# Substitutions in a nanobody against a Proteus mirabilis tetratricopeptide repeat protein

The starting design is a 118-residue nanobody (VHH) modelled against helices of a tetratricopeptide repeat protein from Proteus mirabilis.

Starting design: QVQLVESGGGLVQAGGSLRLSCVVSGSISSRYIMGWYRQAPGKQRELVAAISSEGVTKYVDSVKGRFTISKDNAKKTVYLQMNSLKPEDTADYFCNLMNRDNLAFRVWGQGTQVTVSS

Target: VKQDYHNAFLWSQKAAEQGEALAQLRLGNLYYDGQGVKQDYHNAFLWTQKAAEQGEALAQLRLGNLYYDGQGVKQDYHNAFLWFQKAAE

Modelled complex:
């Protein structure tokens, strides 16, 4: 189980660094949950932001939640609602 | 399945008031965003106001001070009180519910028409 998560992290990292939006979202989720890598909300924010900027609706929702909860980024309801609006569209 | 039913639209003179209601049928998650959107003919649907499960609100600038979004958790209802209505507020108004933890359960209502005559 731990090895499976670490392999998922390594695969996601490679694809995310190549710019694949779904991989960026997956990498953000792995950092958020601390699966296969030490939990790191700041890195979760950075990778989720990259995917959200590419138009991934699930990443936009997650980014809204990161701003809403102040995880990896200073809490900011204004930005949270902007990203929630994009995810709803 | 969650469904949203809007009501309260109609024809009103400029300067008048209307209160829109959006009733949720079905289960609501503990973490949600509900919002009112509007769409005028030939235009894109735009956010008007939103409220979170915790009561945090957002308004677009064009309605600040005139519109108020509120909720009644017991009735599973979100309201939009619209005061000082202007002809440019004329649109179809739609309620939206988004589960903050599962985008697949994003839901739209069928809309209610608001017409503001000069």
């Amino acid at each position: 189980v731990k090895q499976d998560y670490h392999n998922a992290f390594l695969w996601s990292q490679k694809a995310a660094e190549q710019g694949e939006a779904l991989a960026q979202l997956r990498l953000g989720n792995l950092y958020y949950d601390g699966q296969g890598v030490k939990q790191d909300y700041h890195n979760a924010f950075l990778w989720t932001q990259k995917a959200a900027e590419q138009g991934e609706a699930l990443a936009q929702l997650r980014l809204g939640n990161l701003y809403y909860d102040g995880q990896g980024v200073k809490q900011d309801y204004h930005n949270a609602f902007l990203w929630f609006q994009k995810a709803a569209e | 399945q969650v469904q949203l039913v809007e009501s309260g639209g109609g024809l009103v003179q400029a300067g008048g008031s209307l209160r829109l209601s959006c009733v949720v049928s079905g289960s609501i998650s503990s973490r949600y965003i509900m919002g009112w959107y509007r769409q005028a003919p030939g235009k894109q649907r735009e956010l008007v106001a939103a409220i979170s499960s915790e009561g945090v609100t957002k308004y677009v600038d064009s309605v600040k001070g005139r519109f108020t979004i509120s909720k009644d958790n017991a009735k599973k209802t979100v309201y939009l009180q619209m005061n000082s209505l202007k002809p440019e507020d004329t649109a179809d108004y739609f309620c939206n519910l988004m589960n903050r933890d599962n985008l697949a359960f994003r839901v739209w209502g069928q809309g209610t028409q608001v017409t503001v005559s000069s």

The binder's CDR1 and CDR2 cover an aromatic patch formed by target Tyr68, Tyr77, Phe81 and Phe84. CDR3 reaches the target's polar Asn65 and Asp69 and a nonpolar surface made of Ala57, Leu58, Leu61, Ala87 and Ala88. Numbering runs sequentially along each chain and follows no antibody scheme.

All structures and binding effects here are computed, not measured. Each variant is built on the working design, the best one so far, and compared with it.

## 1. S52G

Binder Ser52, in CDR2, rests against target Tyr68 and hydrogen-bonds to it. The predicted interaction suffers with S52G. Glycine only grazes the tyrosine, so losing the serine hydroxyl is the likely cost.

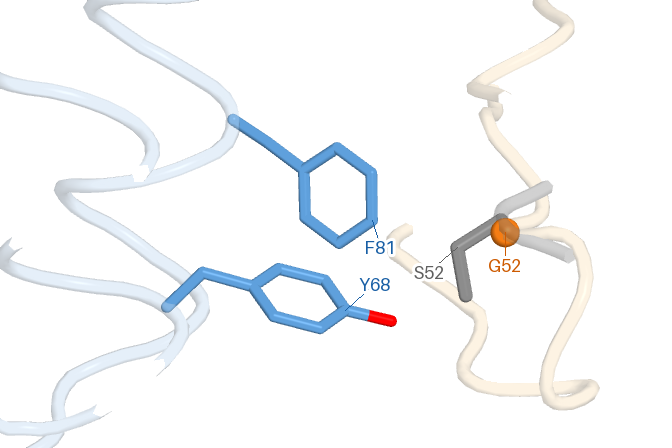
S52G beside target Tyr68 and Phe81, with the old side chain in gray, the new residue in orange and target residues in blue. Throughout, dashed lines are the polar contacts of just the one model drawn; the discussion ignores those that don't recur across predictions.

## 2. R31Q/R106M

Binder Arg31, in CDR1, forms a salt bridge with target Asp69, while Arg106, in CDR3, hydrogen-bonds to the target backbone at Ala87 and Ala88. R31Q/R106M is expected to weaken binding greatly. The variant cannot be placed reliably on the target. Removing both charges may matter, but their effects cannot be separated.

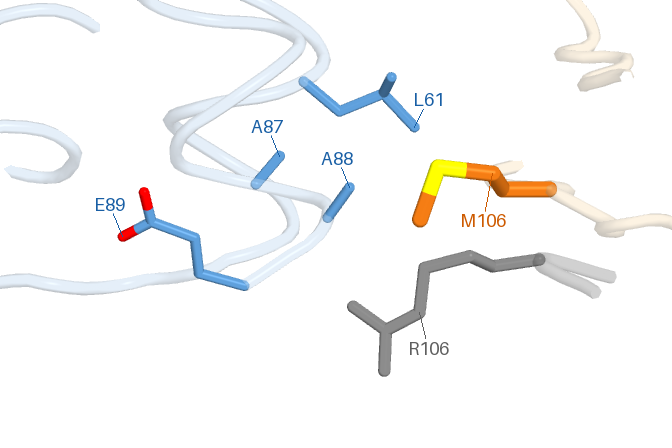
R106M with target Leu61, Ala87, Ala88 and Glu89.

## 3. R100G

Binder Arg100, in CDR3, hydrogen-bonds to target Asn65, lies against Tyr68 and Phe84, and forms a salt bridge with Asp69. If R100G is introduced, predicted binding weakens sharply. No dependable pose emerges. Arginine probably anchors the loop, its long stem suiting the aromatic rings and its charged tip the acid.

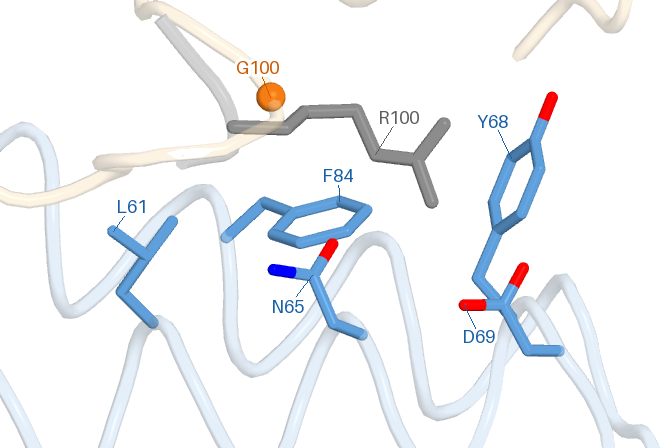
R100G laid onto the earlier pose, with target Asn65, Tyr68, Asp69 and Phe84.

## 4. R100S/R106Q

These substitutions replace the binder arginines that reach target Asp69 and the Ala87 and Ala88 backbone. Compared with the working design, the variant shows a large loss of predicted affinity. Its placement is uncertain. Serine seems too short to do the work of Arg100, although R106Q may contribute.

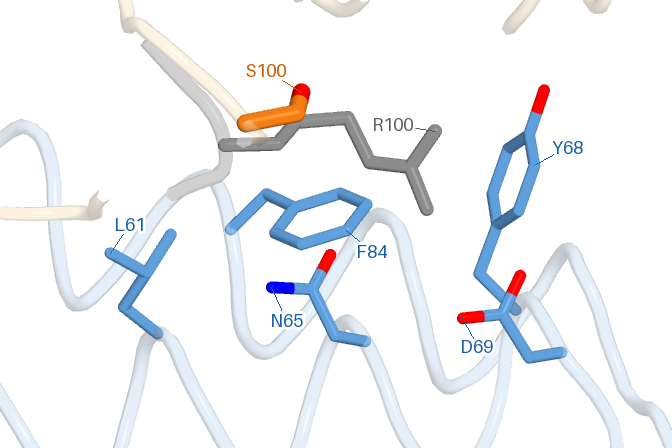
R100S overlaid on the earlier pose, near target Asn65, Tyr68 and Asp69.

## 5. R31K/R100Y

Binder Arg31 and Arg100 both pair with target Asp69. Against the working design, R31K/R100Y likely loses on predicted binding. The new contacts cannot be assigned with confidence. Lysine keeps a positive charge and tyrosine does not, which makes position 100 the more plausible cause without isolating it.

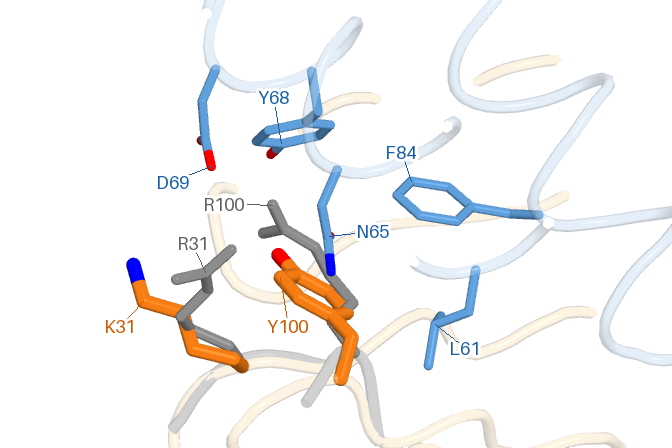
R31K/R100Y laid onto the earlier pose, with target Asn65, Tyr68, Asp69 and Phe84.

## 6. V56K/R100S

Binder Val56, in CDR2, touches target Tyr77 and Phe81, and Arg100 spans target Asn65, Tyr68, Asp69 and Phe84. If V56K/R100S is made, the binder is predicted to bind far worse. No trustworthy pose is found. Besides the loss of arginine, a charge on the aromatic patch may be unfavorable.

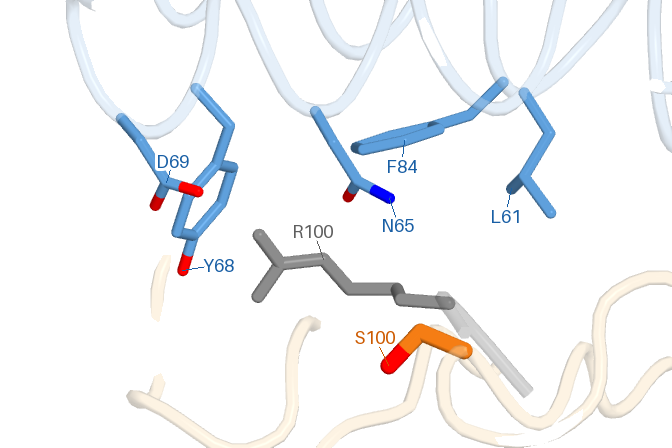
R100S superimposed on the earlier pose, among target Leu61, Asn65, Asp69 and Phe84.

## 7. S52W/L103I

Binder Ser52 bonds to target Tyr68, and Leu103, in CDR3, sits against target Ala57, Leu58 and Ala87. The modelled interaction suffers badly with S52W/L103I. The binding geometry is unresolved. Tryptophan may overfill the serine's space, and isoleucine's different branching could also fit poorly.

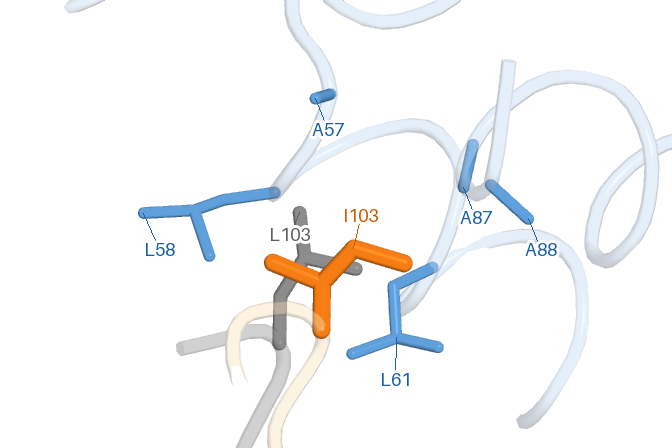
L103I with target Ala57, Leu58, Leu61 and Ala87.

## 8. S52K/N102S

Binder Ser52 engages target Tyr68, whereas Asn102, in CDR3, only brushes target Leu61. S52K/N102S is expected to weaken binding greatly. Without a reliable pose the cause remains open, though the serine has more contact to lose.

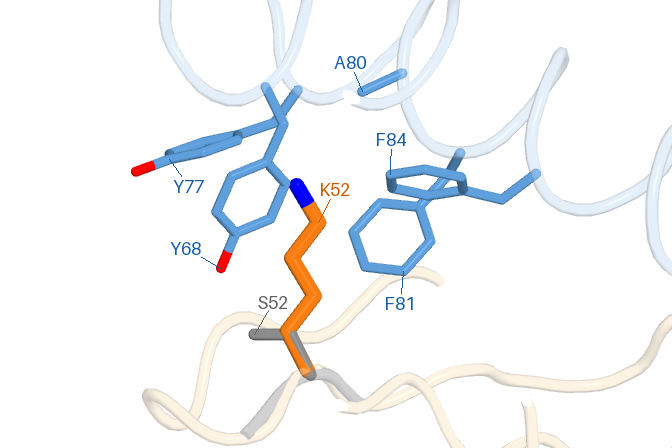
S52K laid onto the earlier pose, with target Tyr68, Tyr77, Phe81 and Phe84.

## 9. S52R

Here binder Ser52, the partner of target Tyr68, changes alone. If S52R is introduced, computed binding weakens sharply. The model gives no convincing placement. Together with the glycine, tryptophan and lysine variants, this suggests a tight site that suits a small hydrogen-bonding side chain.

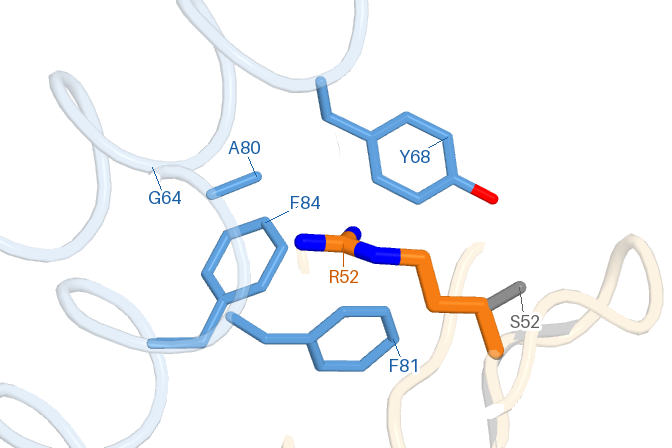
S52R overlaid on the earlier pose, with target Gly64, Tyr68, Phe81 and Phe84.

## 10. E54D/R106N

Binder Glu54, in CDR2, hydrogen-bonds to target Tyr68, and Arg106 to the target backbone at Ala87 and Ala88. Compared with the working design, the binder carrying E54D/R106N shows a gain in predicted affinity, and both substitutions are carried forward.

Asp54 keeps the bond to target Tyr68, and Asn106 still touches target Ala88 and bonds to its backbone. The Ala87 bond disappears, as does binder Arg31's salt bridge. Shorter side chains may give up less freedom on binding, but neither substitution can be credited alone.

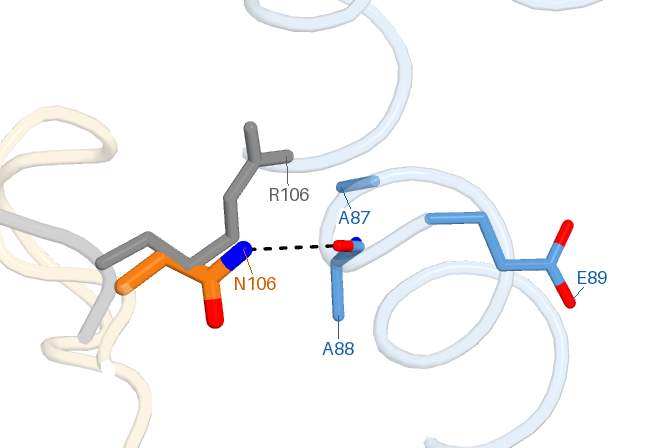
R106N beside target Ala87, Ala88 and Glu89.

## 11. M98I/N106F

Binder Met98, in CDR3, lies against target Phe84, Ala87 and Ala88, and Asn106 bonds to the target's Ala88 backbone. M98I/N106F likely loses to the working design on predicted binding. Ile98 no longer reaches target Ala87. Phe106 touches both alanines but lacks the hydrogen bond. These losses may outweigh the return of binder Arg31's salt bridge.

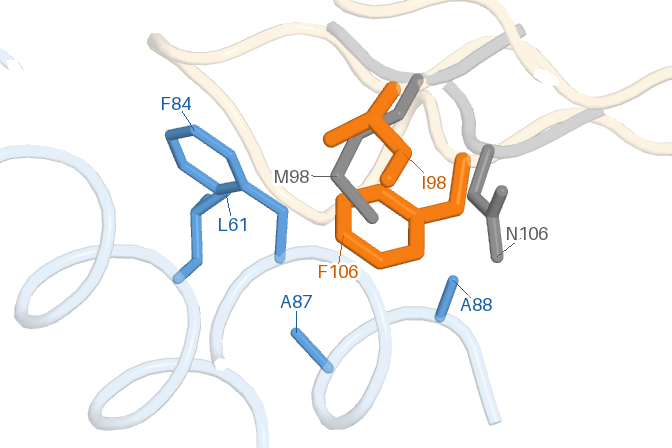
M98I/N106F with target Leu61, Phe84, Ala87 and Ala88.

## 12. K58H

Binder Lys58, in CDR2, hydrogen-bonds to target His78 and leans on Phe81. If K58H is made, the binder is predicted to bind better, and this becomes the working design. His58 keeps the Phe81 contact without the hydrogen bond, while binder Leu103 gains contact with target Leu61. A compact ring may suit the aromatic surface better than a flexible, charged chain.

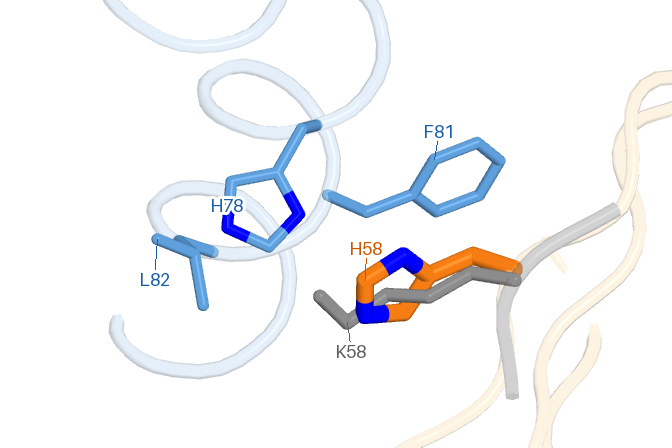
K58H with target His78, Phe81 and Leu82.

## 13. N96D

Binder Asn96, in CDR3, makes only glancing contact with target Ala88. The predicted interaction suffers with N96D. Asp96 is just as peripheral, but binder Asn106 loses its bond to the Ala88 backbone. The added negative charge may disturb that nearby pairing.

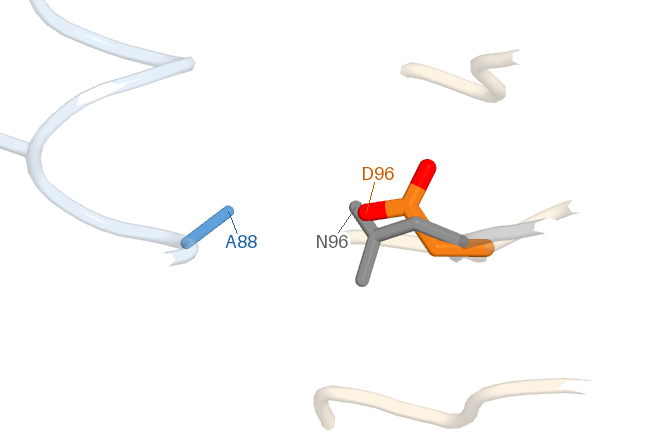
N96D beside target Ala88.

## 14. M98L/F105L

In the working design, binder Met98 touches target Leu61, Phe84, Ala87 and Ala88, while Phe105, also in CDR3, has no consistent target contact. M98L/F105L is expected to improve binding, and both substitutions are kept.

Leu98 retains those contacts except Ala87, Leu105 has no steady partner either, and binder Leu103 loses target Leu61. The contacts do not explain the gain. A less flexible side chain at 98 or a change in loop shape could be responsible.

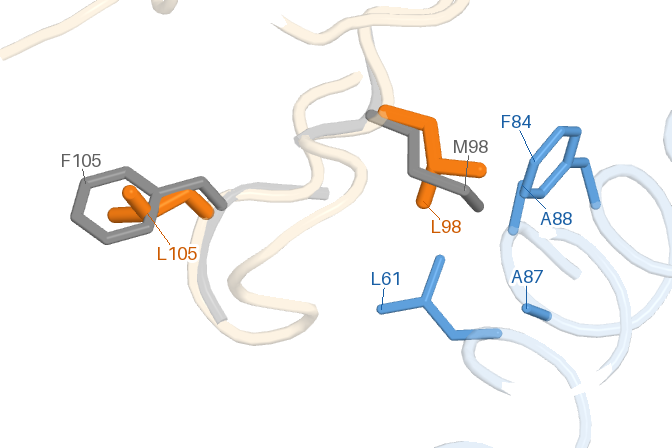
M98L/F105L with target Leu61, Phe84, Ala87 and Ala88.

## 15. I33F/R100Y

Binder Ile33, in CDR1, sits on target Phe81 and Phe84, and Arg100 bonds to target Asn65 and Asp69. If I33F/R100Y is introduced, predicted binding weakens greatly.

Phe33 still meets both rings. Tyr100 keeps the backbone hydrogen bond and contact with target Tyr68 and Phe84, but loses the side-chain bond and salt bridge. Binder Arg31 picks up target Asn65 and Asp69, while binder Leu47, Val56 and Leu98 shed contacts. Both lost polar bonds and disturbed packing may contribute.

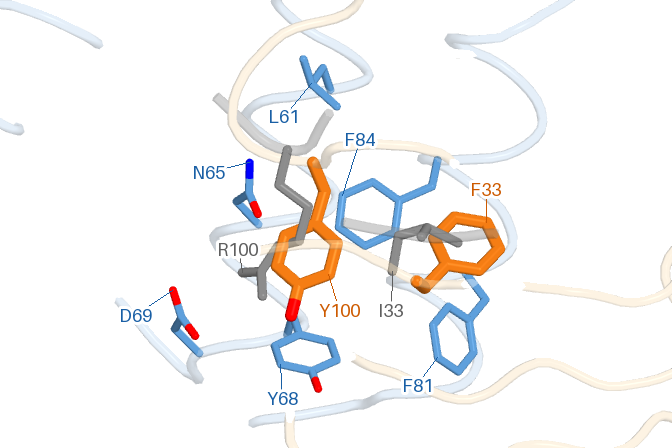
I33F/R100Y with target Asn65, Tyr68, Asp69, Phe81 and Phe84.

## 16. A50W/V56M

In the binder's CDR2, Ala50 touches target Phe81, and Val56 touches target Tyr77 and Phe81. Compared with the working design, A50W/V56M shows a large loss of computed affinity. Trp50 spreads across target Phe81, Phe84 and Gln85, while Met56 keeps only Tyr77. The added bulk probably crowds an already close fit.

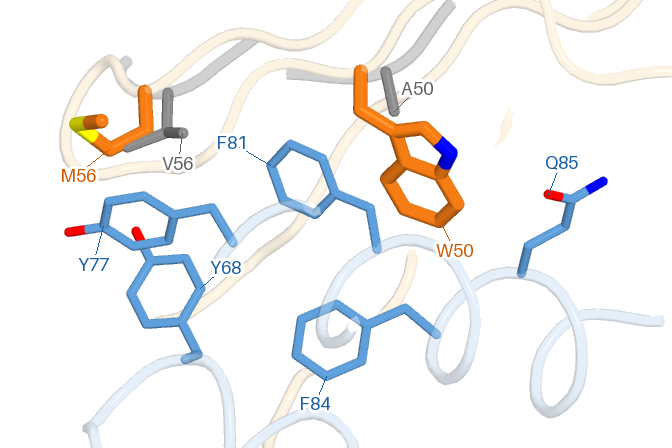
A50W/V56M with target Tyr77, Phe81, Phe84 and Gln85.

## 17. S52G/L98H

Binder Ser52 bonds to target Tyr68, and Leu98 nestles among target Leu61, Phe84 and Ala88. S52G/L98H likely loses on predicted binding by a wide margin. Gly52 gives up the hydrogen bond, His98 loses target Ala88, and binder Leu47 and Val56 also lose contacts. S52G is unfavorable alone in the starting design, and a polar ring in a nonpolar site plausibly adds to the cost.

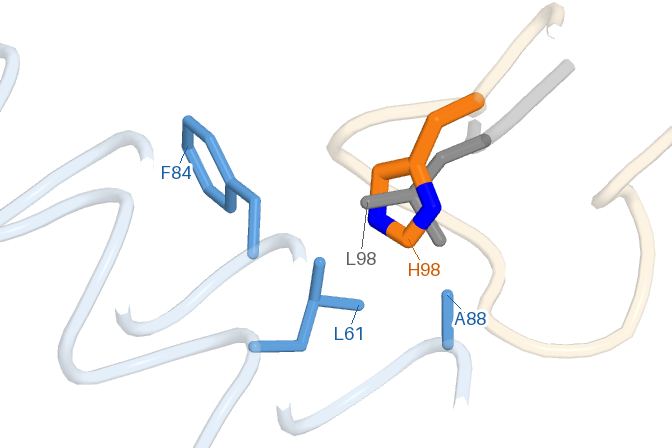
L98H among target Leu61, Phe84 and Ala88.

## 18. L103P/A104E

Binder Leu103 covers target Ala57, Leu58 and Ala87, while its neighbor Ala104 makes no lasting contact. With L103P/A104E, the binder is predicted to bind worse. Pro103 touches target Leu58 and Leu61 but neither alanine, and binder Leu98 loses target Ala88. Proline may shorten the loop's reach or reshape it, and the glutamate's part is unclear.

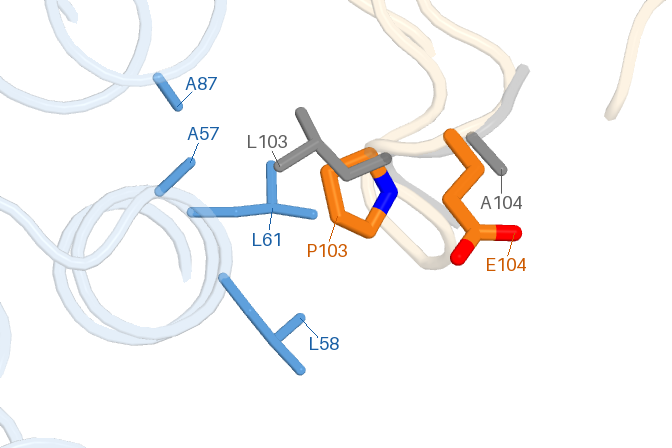
L103P/A104E with target Ala57, Leu58, Leu61 and Ala87.

## 19. I33F/H58I

Binder Ile33 and His58 both meet target Phe81, with Ile33 also on target Phe84. The modelled interaction suffers greatly with I33F/H58I.

Phe33 adds target Tyr68, and Ile58 adds target His78. Binder Tyr37 gains a hydrogen bond to target Gln85, and binder Leu47 shifts from Gln85 to Phe81. Binder Val56 and Leu98 lose target Phe81 and Leu61, respectively. Both I33F variants share these losses, hinting that the larger ring displaces the binder, though I33F is never tested alone.

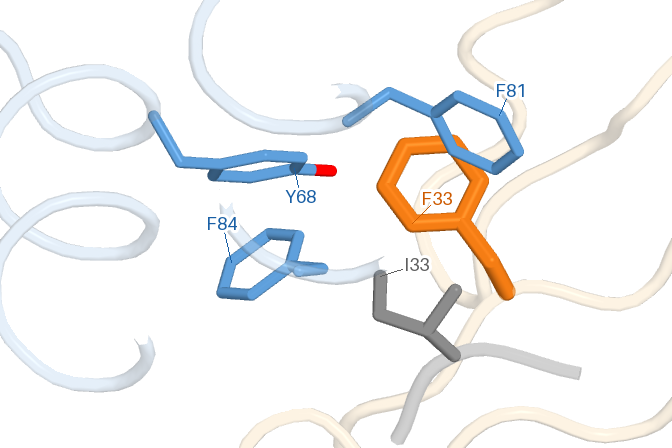
I33F with target Tyr68, Phe81 and Phe84.

## The final design and what the target wants

The best design is variant 14, which carries E54D/K58H/M98L/F105L/R106N. It is predicted to bind far better than the starting design, and its interface is modelled with confidence.

Final design: QVQLVESGGGLVQAGGSLRLSCVVSGSISSRYIMGWYRQAPGKQRELVAAISSDGVTHYVDSVKGRFTISKDNAKKTVYLQMNSLKPEDTADYFCNLLNRDNLALNVWGQGTQVTVSS

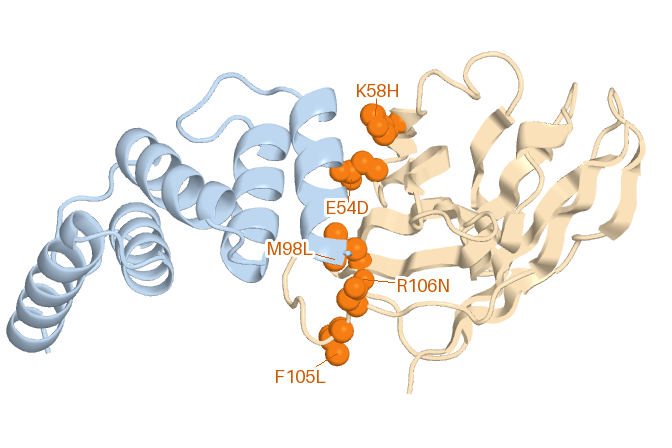
The final complex, with the target in pale blue, the binder in pale orange and side chains that differ from the start as orange spheres.

The predictions favor arginine at binder position 100, where it joins target Asn65 and Asp69 while lying against Tyr68 and Phe84. They also favor a small hydrogen-bonding serine at 52, which shares target Tyr68 with binder Asp54. Single substitutions support both Arg100 and Ser52, as well as histidine over lysine at 58.

Around target Phe81, the favored binder surface is compact, with Ile33, Ala50 and Val56 alongside His58. In CDR3, Leu98 and Leu103 cover the target's nonpolar surface, and Asn106 offers a short amide to the target's Ala88 backbone. Framework Leu47 and Trp108 complete the interface at target Gln85 and Ala88. Apart from His58, these preferences rest on paired substitutions or contacts alone and are less certain.

The predictions argue against replacing Arg100 or Ser52 and against an acid at binder position 96. More tentatively, they disfavor large aromatics at 33 or 50, a polar residue at 98 and proline at 103. Overall, they favor a close fit that preserves the central polar bonds over bulkier side chains that touch more of the target.